The target is an SCP2 domain-containing protein from Chloroflexota: MSYKFPSPEWVKAFEEQINSSDAYANAAKTWEGDITLIIDGGPAIYLDLWHGKCRAAEYLTDPHAKNPEFKITADIEKWKKVLAGKLDPVQGMVTRQLKLDGNLVKIMKNVKAAQELVRCATRVPTTFE

The starting antibody Fv, numbered sequentially along each chain: VH: EVQLVQSGAEVKKPGASVKVSCKASGYDIRDYDMHWVRQAPGQGLEWIGGIFLLLDFPFYRRKFQGRVTMTADTSTSTVYMELSSLRSEDTAVYYCARMIIVTEDKEDYWGQGTLVTVSS VL: DVQVTQSPSSLSASVGDRVTITCRSSQSLLYISGVNMLSWYLHKPGKAPQLLIYEGSNRASGVPDRFSGSGSGTDFTLTISSLQPEDFATYYCQQNDAVPLTFGQGTKVEIK

Backbone model:
């Protein structure tokens, strides 16, 4: 089954991938902080991430409906590159290809957790149509 | 107090390389990016590139890609910019700068500048 | 690349004059936090550039209140309300929204 990115069904499948990943659980075992992933001009994905688990994942039609510790914004083409493994998320934030509102140093000290989170997303069967 | 102190002026021949140092004090250089900006005589300011030291991740303006290398030595709190295959148009004052990032304090710091002269 | 273009390229003014310099960006610099990713710098020969304004309108530490920044999106203005002798310099706008970071071509403010 393939899920349209972004969609409520995609977000639910993403949550399931995060919570079934031993690699993410290990890499993010000390992480405390929620994140909203925003598609510029579009919807967003809220993730309540805590000690290697995703406690909640929500599709947001209003990208500012939550007040997370981190907001990360990019257009759909940048998100496609992230999901294709062609844009490292932390390098993308450093070079402003992904726009971060939040403490970049905290994210840079947790590069492996960010990479494993993206790997979880790549395991969701995805279409962009 | 944050300070950026650069190495002294250099005179080089075309085809050579130059390595400019920028010694930082008053903060942990791993917590910020460092940028390099130059000004050739009679010209405006030109951004060359930057490096995030925690990631060991340099990023360069395309026209310098392949000729510039940015590195750091965290044990001496020093950032380096090396420019190779020098040409006369590379004659400029080179600055290191810690520029504002979205999530940090809203202060900018610049080195004093290093004159690099490329002449036969 | 995001281009920023300043106007005028030079101007002559007297002490006490009100001076305005404009900066136009090839794309919007409005960031998701609601701030504009545009800075204004002052640069004098033999000195490092000095930050005057960040995020479109915020005065940097130690900068006199005769300097103000305004505008949003693509169009920005630096205003010096009453020019002082130390203000004769070249002024640059600089966008910090996208890599590569880019500077305007500069505006030289000369004494009349």
């Amino acid at each position: 089954m393939s899920y349209k990115f972004p969609s409520p069904e995609w977000v639910k499948a993403f949550e399931e991938q995060i919570n079934s990943s031993d690699a993410y659980a290990n890499a993010a075992k000390t992480w405390e902080g929620d994140i909203t992933l925003i598609i510029d001009g579009g919807p967003a994905i809220y993730l309540d991430l805590w000690h290697g688990k995703c406690r909640a994942a929500e599709y947001l039609t209003d990208p500012h409906a939550k007040n997370p510790e981190f907001k990360i914004t990019a257009d759909i083409e940048k998100w496609k590159k992230v999901l294709a493994g062609k844009l490292d998320p932390v390098q993308g934030m450093v070079t402003r290809q992904l726009k971060l509102d939040g403490n970049l140093v905290k994210i840079m000290k947790n590069v492996k957790a960010a990479q494993e989170l993206v790997r979880c997303a790549t395991r969701v069967p995805t279409t962009f149509e | 107090e944050v300070q950026l102190v650069q190495s002294g002026a250099e005179v080089k021949k075309p085809g050579a390389s130059v390595k400019v140092s920028c010694k930082a004090s008053g903060y942990d250089i791993r917590d910020y990016d460092m940028h390099w900006v130059r000004q050739a005589p009679g010209q405006g300011l030109e951004w060359i590139g930057g490096i995030f030291l925690l990631l060991d991740f340099p990023f360069y303006r395309r026209k310098f890609q392949g000729r510039v290398t940015m590195t750091a030595d965290t044990s001496t709190s020093t950032v380096y910019m090396e420019l190779s295959s020098l040409r006369s148009e590379d004659t400029a004052v080179y600055y290191c700068a810690r520029m504002i990032i979205v999530t940090e304090d809203k202060e900018d710091y610049w080195g004093q500048g290093t004159l690099v002269t490329v002449s036969s | 690349d995001v281009q920023v273009t300043q106007s005028p390229s030079s101007l002559s003014a007297s002490v006490g004059d009100r001076v305005t310099i404009t900066c136009r960006s090839s794309q919007s610099l409005l960031y998701i936090s609601g701030v504009n990713m545009l800075s204004w710098y002052l640069h004098k020969p033999g000195k490092a550039p000095q930050l005057l304004i960040y995020e479109g309108s915020n005065r940097a530490s130690g900068v006199p209140d005769r300097f103000s920044g305004s505008g949003s999106g693509t169009d920005f203005t630096l205003t010096i309300s009453s020019l002082q002798p130390e203000d004769f310099a070249t002024y640059y706008c600089q966008q910090n929204d996208a890599v590569p970071l880019t500077f305007g071509q500069g505006t030289k403010v000369e004494i009349k």

Every structure and effect here comes from computing and comparing predicted interfaces, not from measurement.

## Mutant 1: VH F52M

VH F52M is predicted to weaken binding to the target sharply. In the parent, this CDR-H2 phenylalanine rests on a hydrophobic patch formed by target V94, L104 and M108. The mutant has no reliable pose, so the cause is uncertain, but flexible methionine may anchor this particular parent less well than a ring.

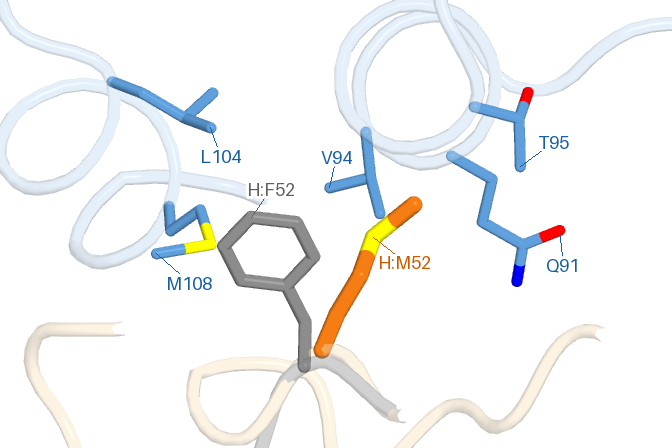
VH F52M overlaid on the parent's pose, with the old side chain gray, the new one orange, and target Q91, V94, T95, L104 and M108 blue. Only one of the repeated predictions is pictured each time, with dashes for its possible hydrogen bonds; the description keeps to bonds found in a majority of the models.

## Mutant 2: VL D97G

VL D97G is likely a major setback for predicted binding. The CDR-L3 aspartate holds target K99 through a salt bridge and a backbone hydrogen bond. Glycine removes the charge and may loosen the loop, and no convincing complex emerges.

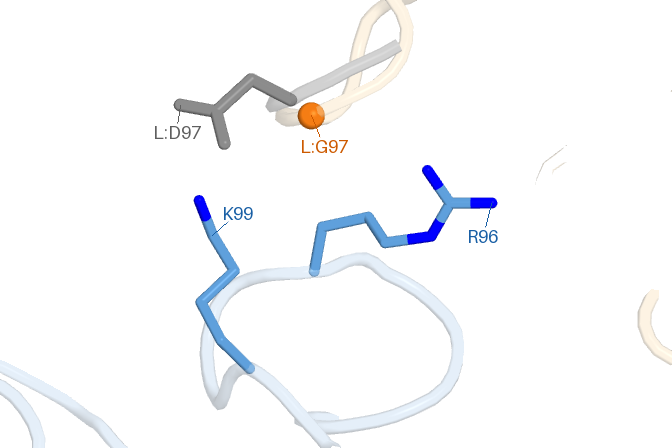
VL D97G overlaid on the parent's pose, beside target R96 and K99.

## Mutant 3: VL S33H

With VL S33H, predicted affinity falls far below the parent's. The CDR-L1 serine only grazes target D101, yet histidine leaves the binding mode uncertain. There may be little room for a ring here.

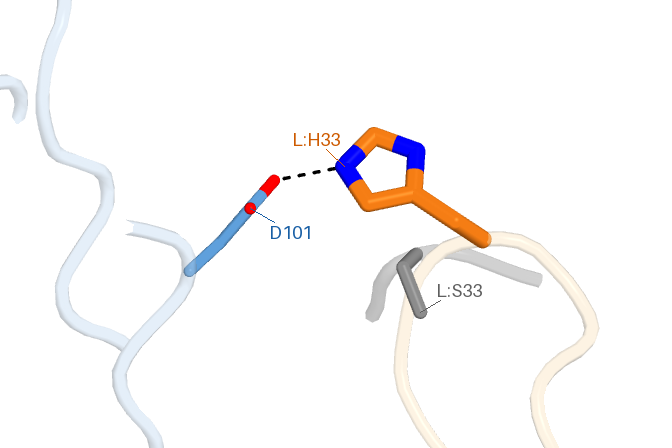
VL S33H beside target D101.

## Mutant 4: VL S33M

The modelled interface after VL S33M is plausibly much less stable. Again, a light touch on target D101 gives way to an unsettled pose. Two chemically different, larger residues now fail here, suggesting that serine's small size or its hydroxyl matters.

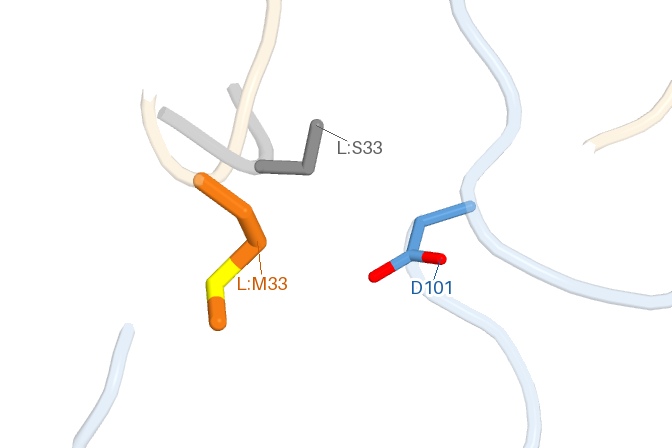
VL S33M beside target D101.

## Mutant 5: VL V99W

VL V99W is predicted to weaken binding. The CDR-L3 valine sits against target T95, while the tryptophan mutant cannot be placed with confidence. The indole is probably too bulky for this spot.

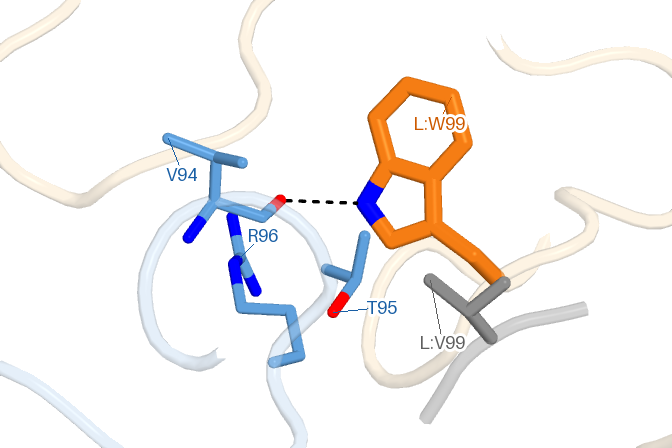
VL V99W with target V94, T95 and R96.

## Mutant 6: VH E104D

VH E104D is likely a large setback for computed affinity. The CDR-H3 glutamate merely brushes target N103, and aspartate keeps its charge while being one carbon shorter. Even so, no dependable pose remains, a result the contacts do not explain.

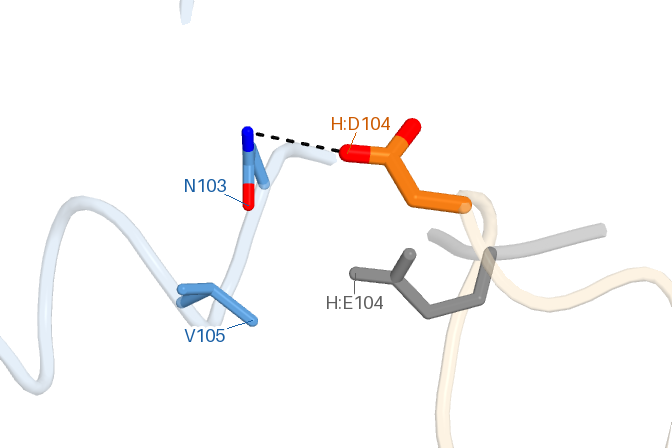
VH E104D with target N103 and V105.

## Mutant 7: VH V102N

With VH V102N, predicted affinity improves over the parent. The CDR-H3 valine hardly reaches target L100. Asparagine hydrogen-bonds to target R96 and the backbone of V94, and nestles against V94 and L104. Next door, VH I101 gains contact with target R96.

The amide probably helps by satisfying polar groups beside the hydrophobic patch, which valine cannot do. This mutant becomes the parent.

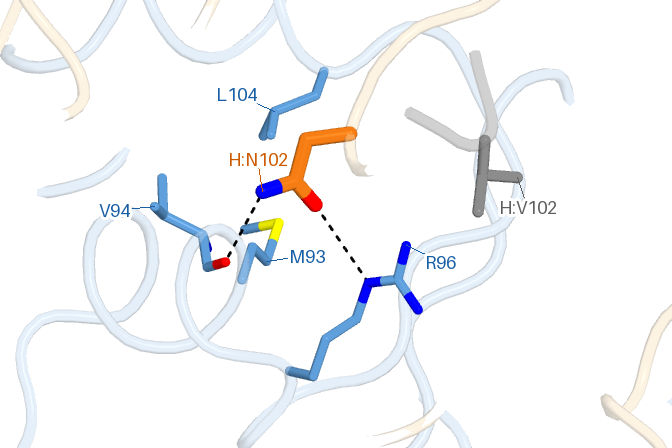
VH V102N, with the old binder overlaid on the new pose, near target M93, V94, R96 and L104.

## Mutant 8: VH F52D/VL N96T

The modelled interface after VH F52D/VL N96T is plausibly far less stable. In the parent, VH F52 covers target V94 and M108, and VL N96 makes a backbone hydrogen bond to target R96. The mutant has no trustworthy pose. Burying a charge against hydrophobic residues is probably costly, but the threonine may contribute too.

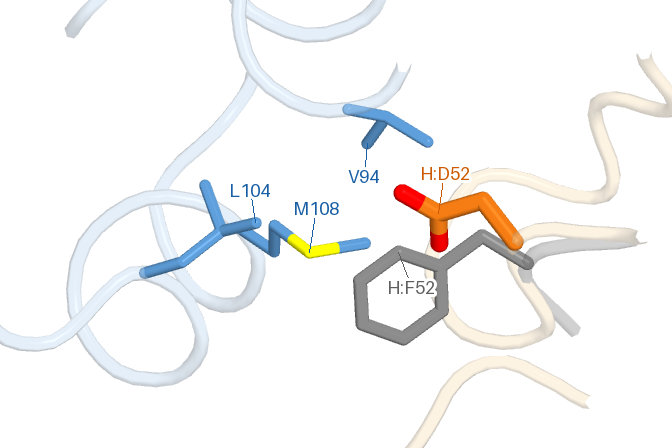
VH F52D overlaid on the parent's pose, with target V94, L104 and M108.

## Mutant 9: VH F57T/VL Y31F

VH F57T/VL Y31F is expected to weaken binding greatly. VH F57 lies across target Q91, V94 and T95, while VL Y31 contacts target K99 and L100 and hydrogen-bonds to the L100 backbone. The pair removes a ring from the first site and a hydroxyl from the second. Either loss could explain why the prediction no longer settles on a pose.

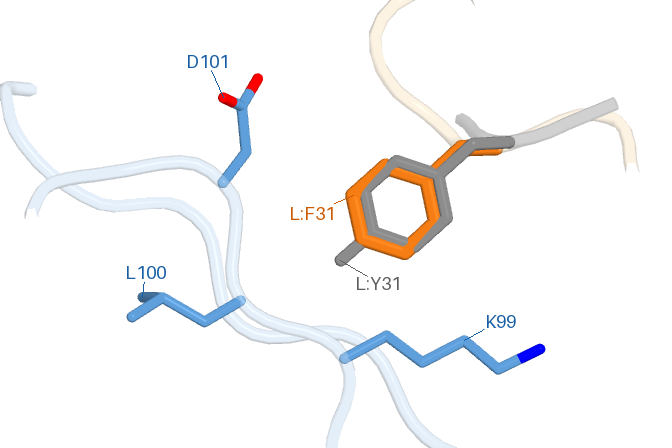
VL Y31F with target K99, L100 and D101.

## Mutant 10: VH I101E/E104Q

VH I101E/E104Q is likely a severe setback for predicted binding. In this parent, VH I101 leans on target R96, and VH E104 touches target N103 and hydrogen-bonds to its backbone. A glutamate near an arginine sounds attractive, but no reliable complex results. Lost hydrophobic packing or the relocated charge could be responsible.

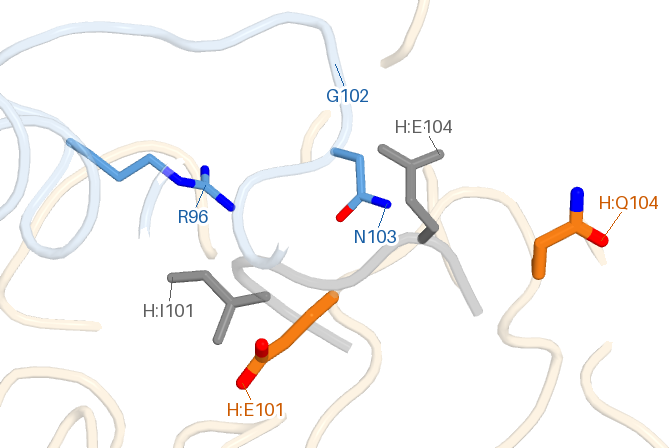
VH I101E/E104Q overlaid on the parent's pose, with target R96, G102 and N103.

## Mutant 11: VL Y31I/I32T

With VL Y31I/I32T, computed affinity drops steeply from the parent's. Isoleucine cannot reproduce the tyrosine's hydrogen bond to the target L100 backbone, and threonine offers less hydrophobic surface where VL I32 meets target T73. Both may hurt, though the pose is too uncertain to show new contacts.

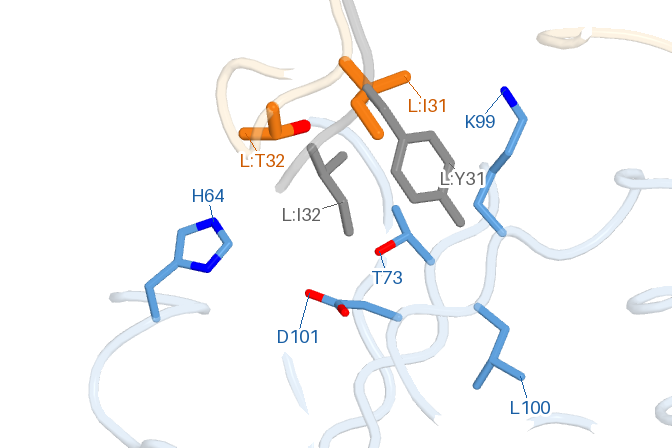
VL Y31I/I32T overlaid on the parent's pose, with target H64, T73, K99, L100 and D101.

## Mutant 12: VH F52W/E104S

The modelled interface after VH F52W/E104S is plausibly about as stable as before. Tryptophan covers target V94 and M108 as phenylalanine does, while serine gives up the hold on target N103. VH I101 also loses target R96, and VH N102 loses target V94. The larger ring may offset these losses, or those contacts may be dispensable. Neither mutation is kept.

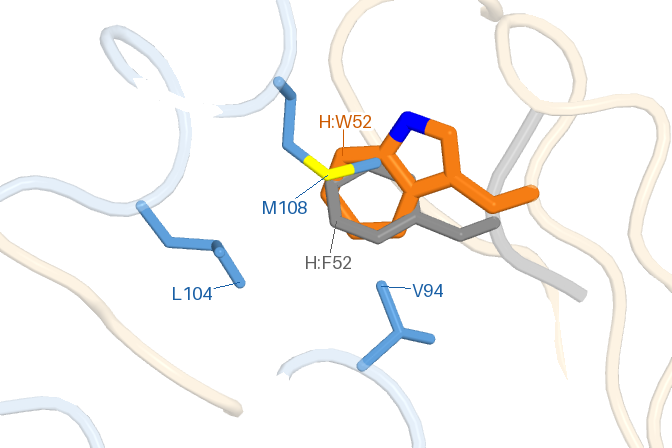
VH F52W with target V94, L104 and M108.

## Mutant 13: VL Y31R/M37L

VL Y31R/M37L is predicted to strengthen binding greatly. Arginine keeps the hydrogen bond to the target L100 backbone and lies along K99 and D101, despite the nearby positive charges of target R96 and K99. Leucine drops methionine's faint contact with target R96.

Elsewhere, VL I32 gains target I38, H64 and K71, while VH N102 loses its hydrogen bonds to target V94 and R96. The new CDR-L1 packing may outweigh those losses and the repulsion, though neither mutation can be credited alone. Both carry forward.

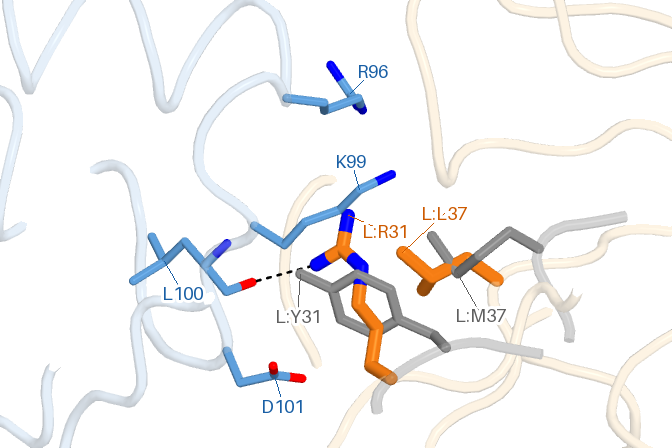
VL Y31R/M37L with target R96, K99, L100 and D101.

## Mutant 14: VH D31Y

VH D31Y is likely an improvement in predicted binding. The CDR-H1 aspartate touches target V105 and forms a salt bridge with K109. Tyrosine instead lies against target M108 and K109, which VH L54 relinquishes, and VH Y32 picks up target V105. A broad ring seems to suit this helix better than the charge pair does. This mutant becomes the parent.

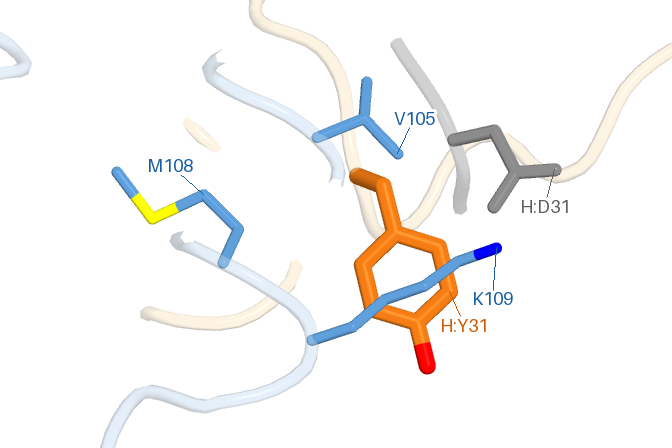
VH D31Y with target V105, M108 and K109.

## Mutant 15: VH I101F

With VH I101F, predicted affinity stays about level with the parent's. Isoleucine now only skims target L104, whereas phenylalanine presses against both R96 and L104. The added contact brings no clear benefit, so the parent stays.

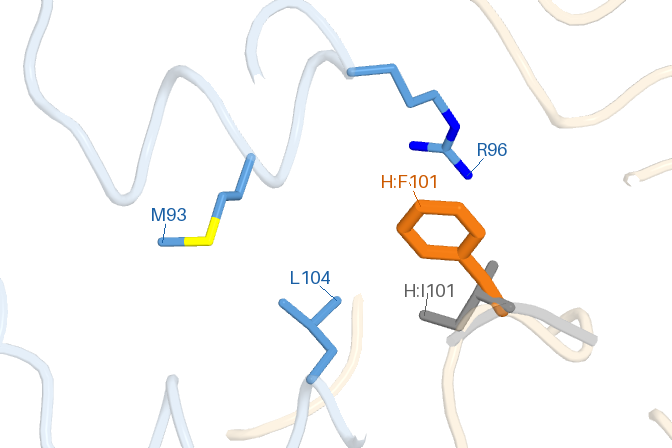
VH I101F with target M93, R96 and L104.

## Mutant 16: VH D33E/F52M

The modelled interface after VH D33E/F52M is plausibly more stable. The longer glutamate turns a marginal contact with target R96 into a salt bridge, and methionine maintains the packing against target V94 and M108. VH L54 regains target M108 and VH I101 regains target R96, while VL N96 loses its backbone hydrogen bond to that arginine.

VH F52M alone fares badly in the starting design, so its effect appears to depend on context. The salt bridge is a tempting explanation for the gain, but VH D33E is never tested alone. Both mutations are kept.

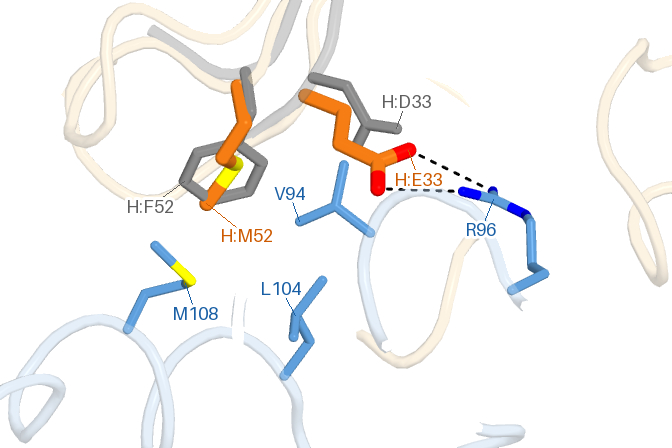
VH D33E/F52M with target V94, R96, L104 and M108.

## What this target wants

The best design combines VH D31Y/D33E/F52M/V102N with VL Y31R/M37L and is predicted to bind far better than the start: VH: EVQLVQSGAEVKKPGASVKVSCKASGYDIRYYEMHWVRQAPGQGLEWIGGIMLLLDFPFYRRKFQGRVTMTADTSTSTVYMELSSLRSEDTAVYYCARMIINTEDKEDYWGQGTLVTVSS VL: DVQVTQSPSSLSASVGDRVTITCRSSQSLLRISGVNLLSWYLHKPGKAPQLLIYEGSNRASGVPDRFSGSGSGTDFTLTISSLQPEDFATYYCQQNDAVPLTFGQGTKVEIK

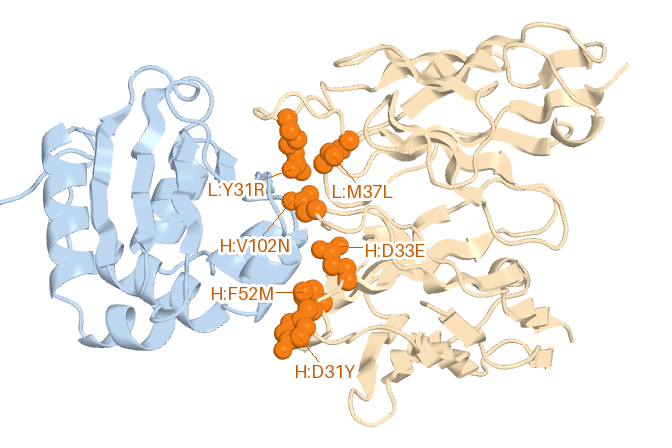
The final complex, with the target pale blue, the binder pale orange and the side chains that differ from the start as orange spheres.

The predictions favor hydrophobic cover for the target's helices, especially around V94 and M108. VH Y31, M52, L54, L55, F57 and F59 supply it. VH position 52 accommodates an aromatic ring or, in some surroundings, methionine.

Along the target stretch from R96 to L104, they favor polar partners with enough reach. Acidic VH E33 and VL D97 pair with target R96 and K99, respectively, while VH N102 and VL R31 hydrogen-bond to the target backbone. Nearby, hydrophobic VL I32 meets target I38, H64 and K71.

They disfavor extra bulk at VL S33 and V99, glycine at VL 97 and aspartate at VH 104. On the weaker evidence of paired mutations, they also discourage a charge at VH 52, losing the ring at VH 57, and a side chain that cannot hydrogen-bond at VL 31.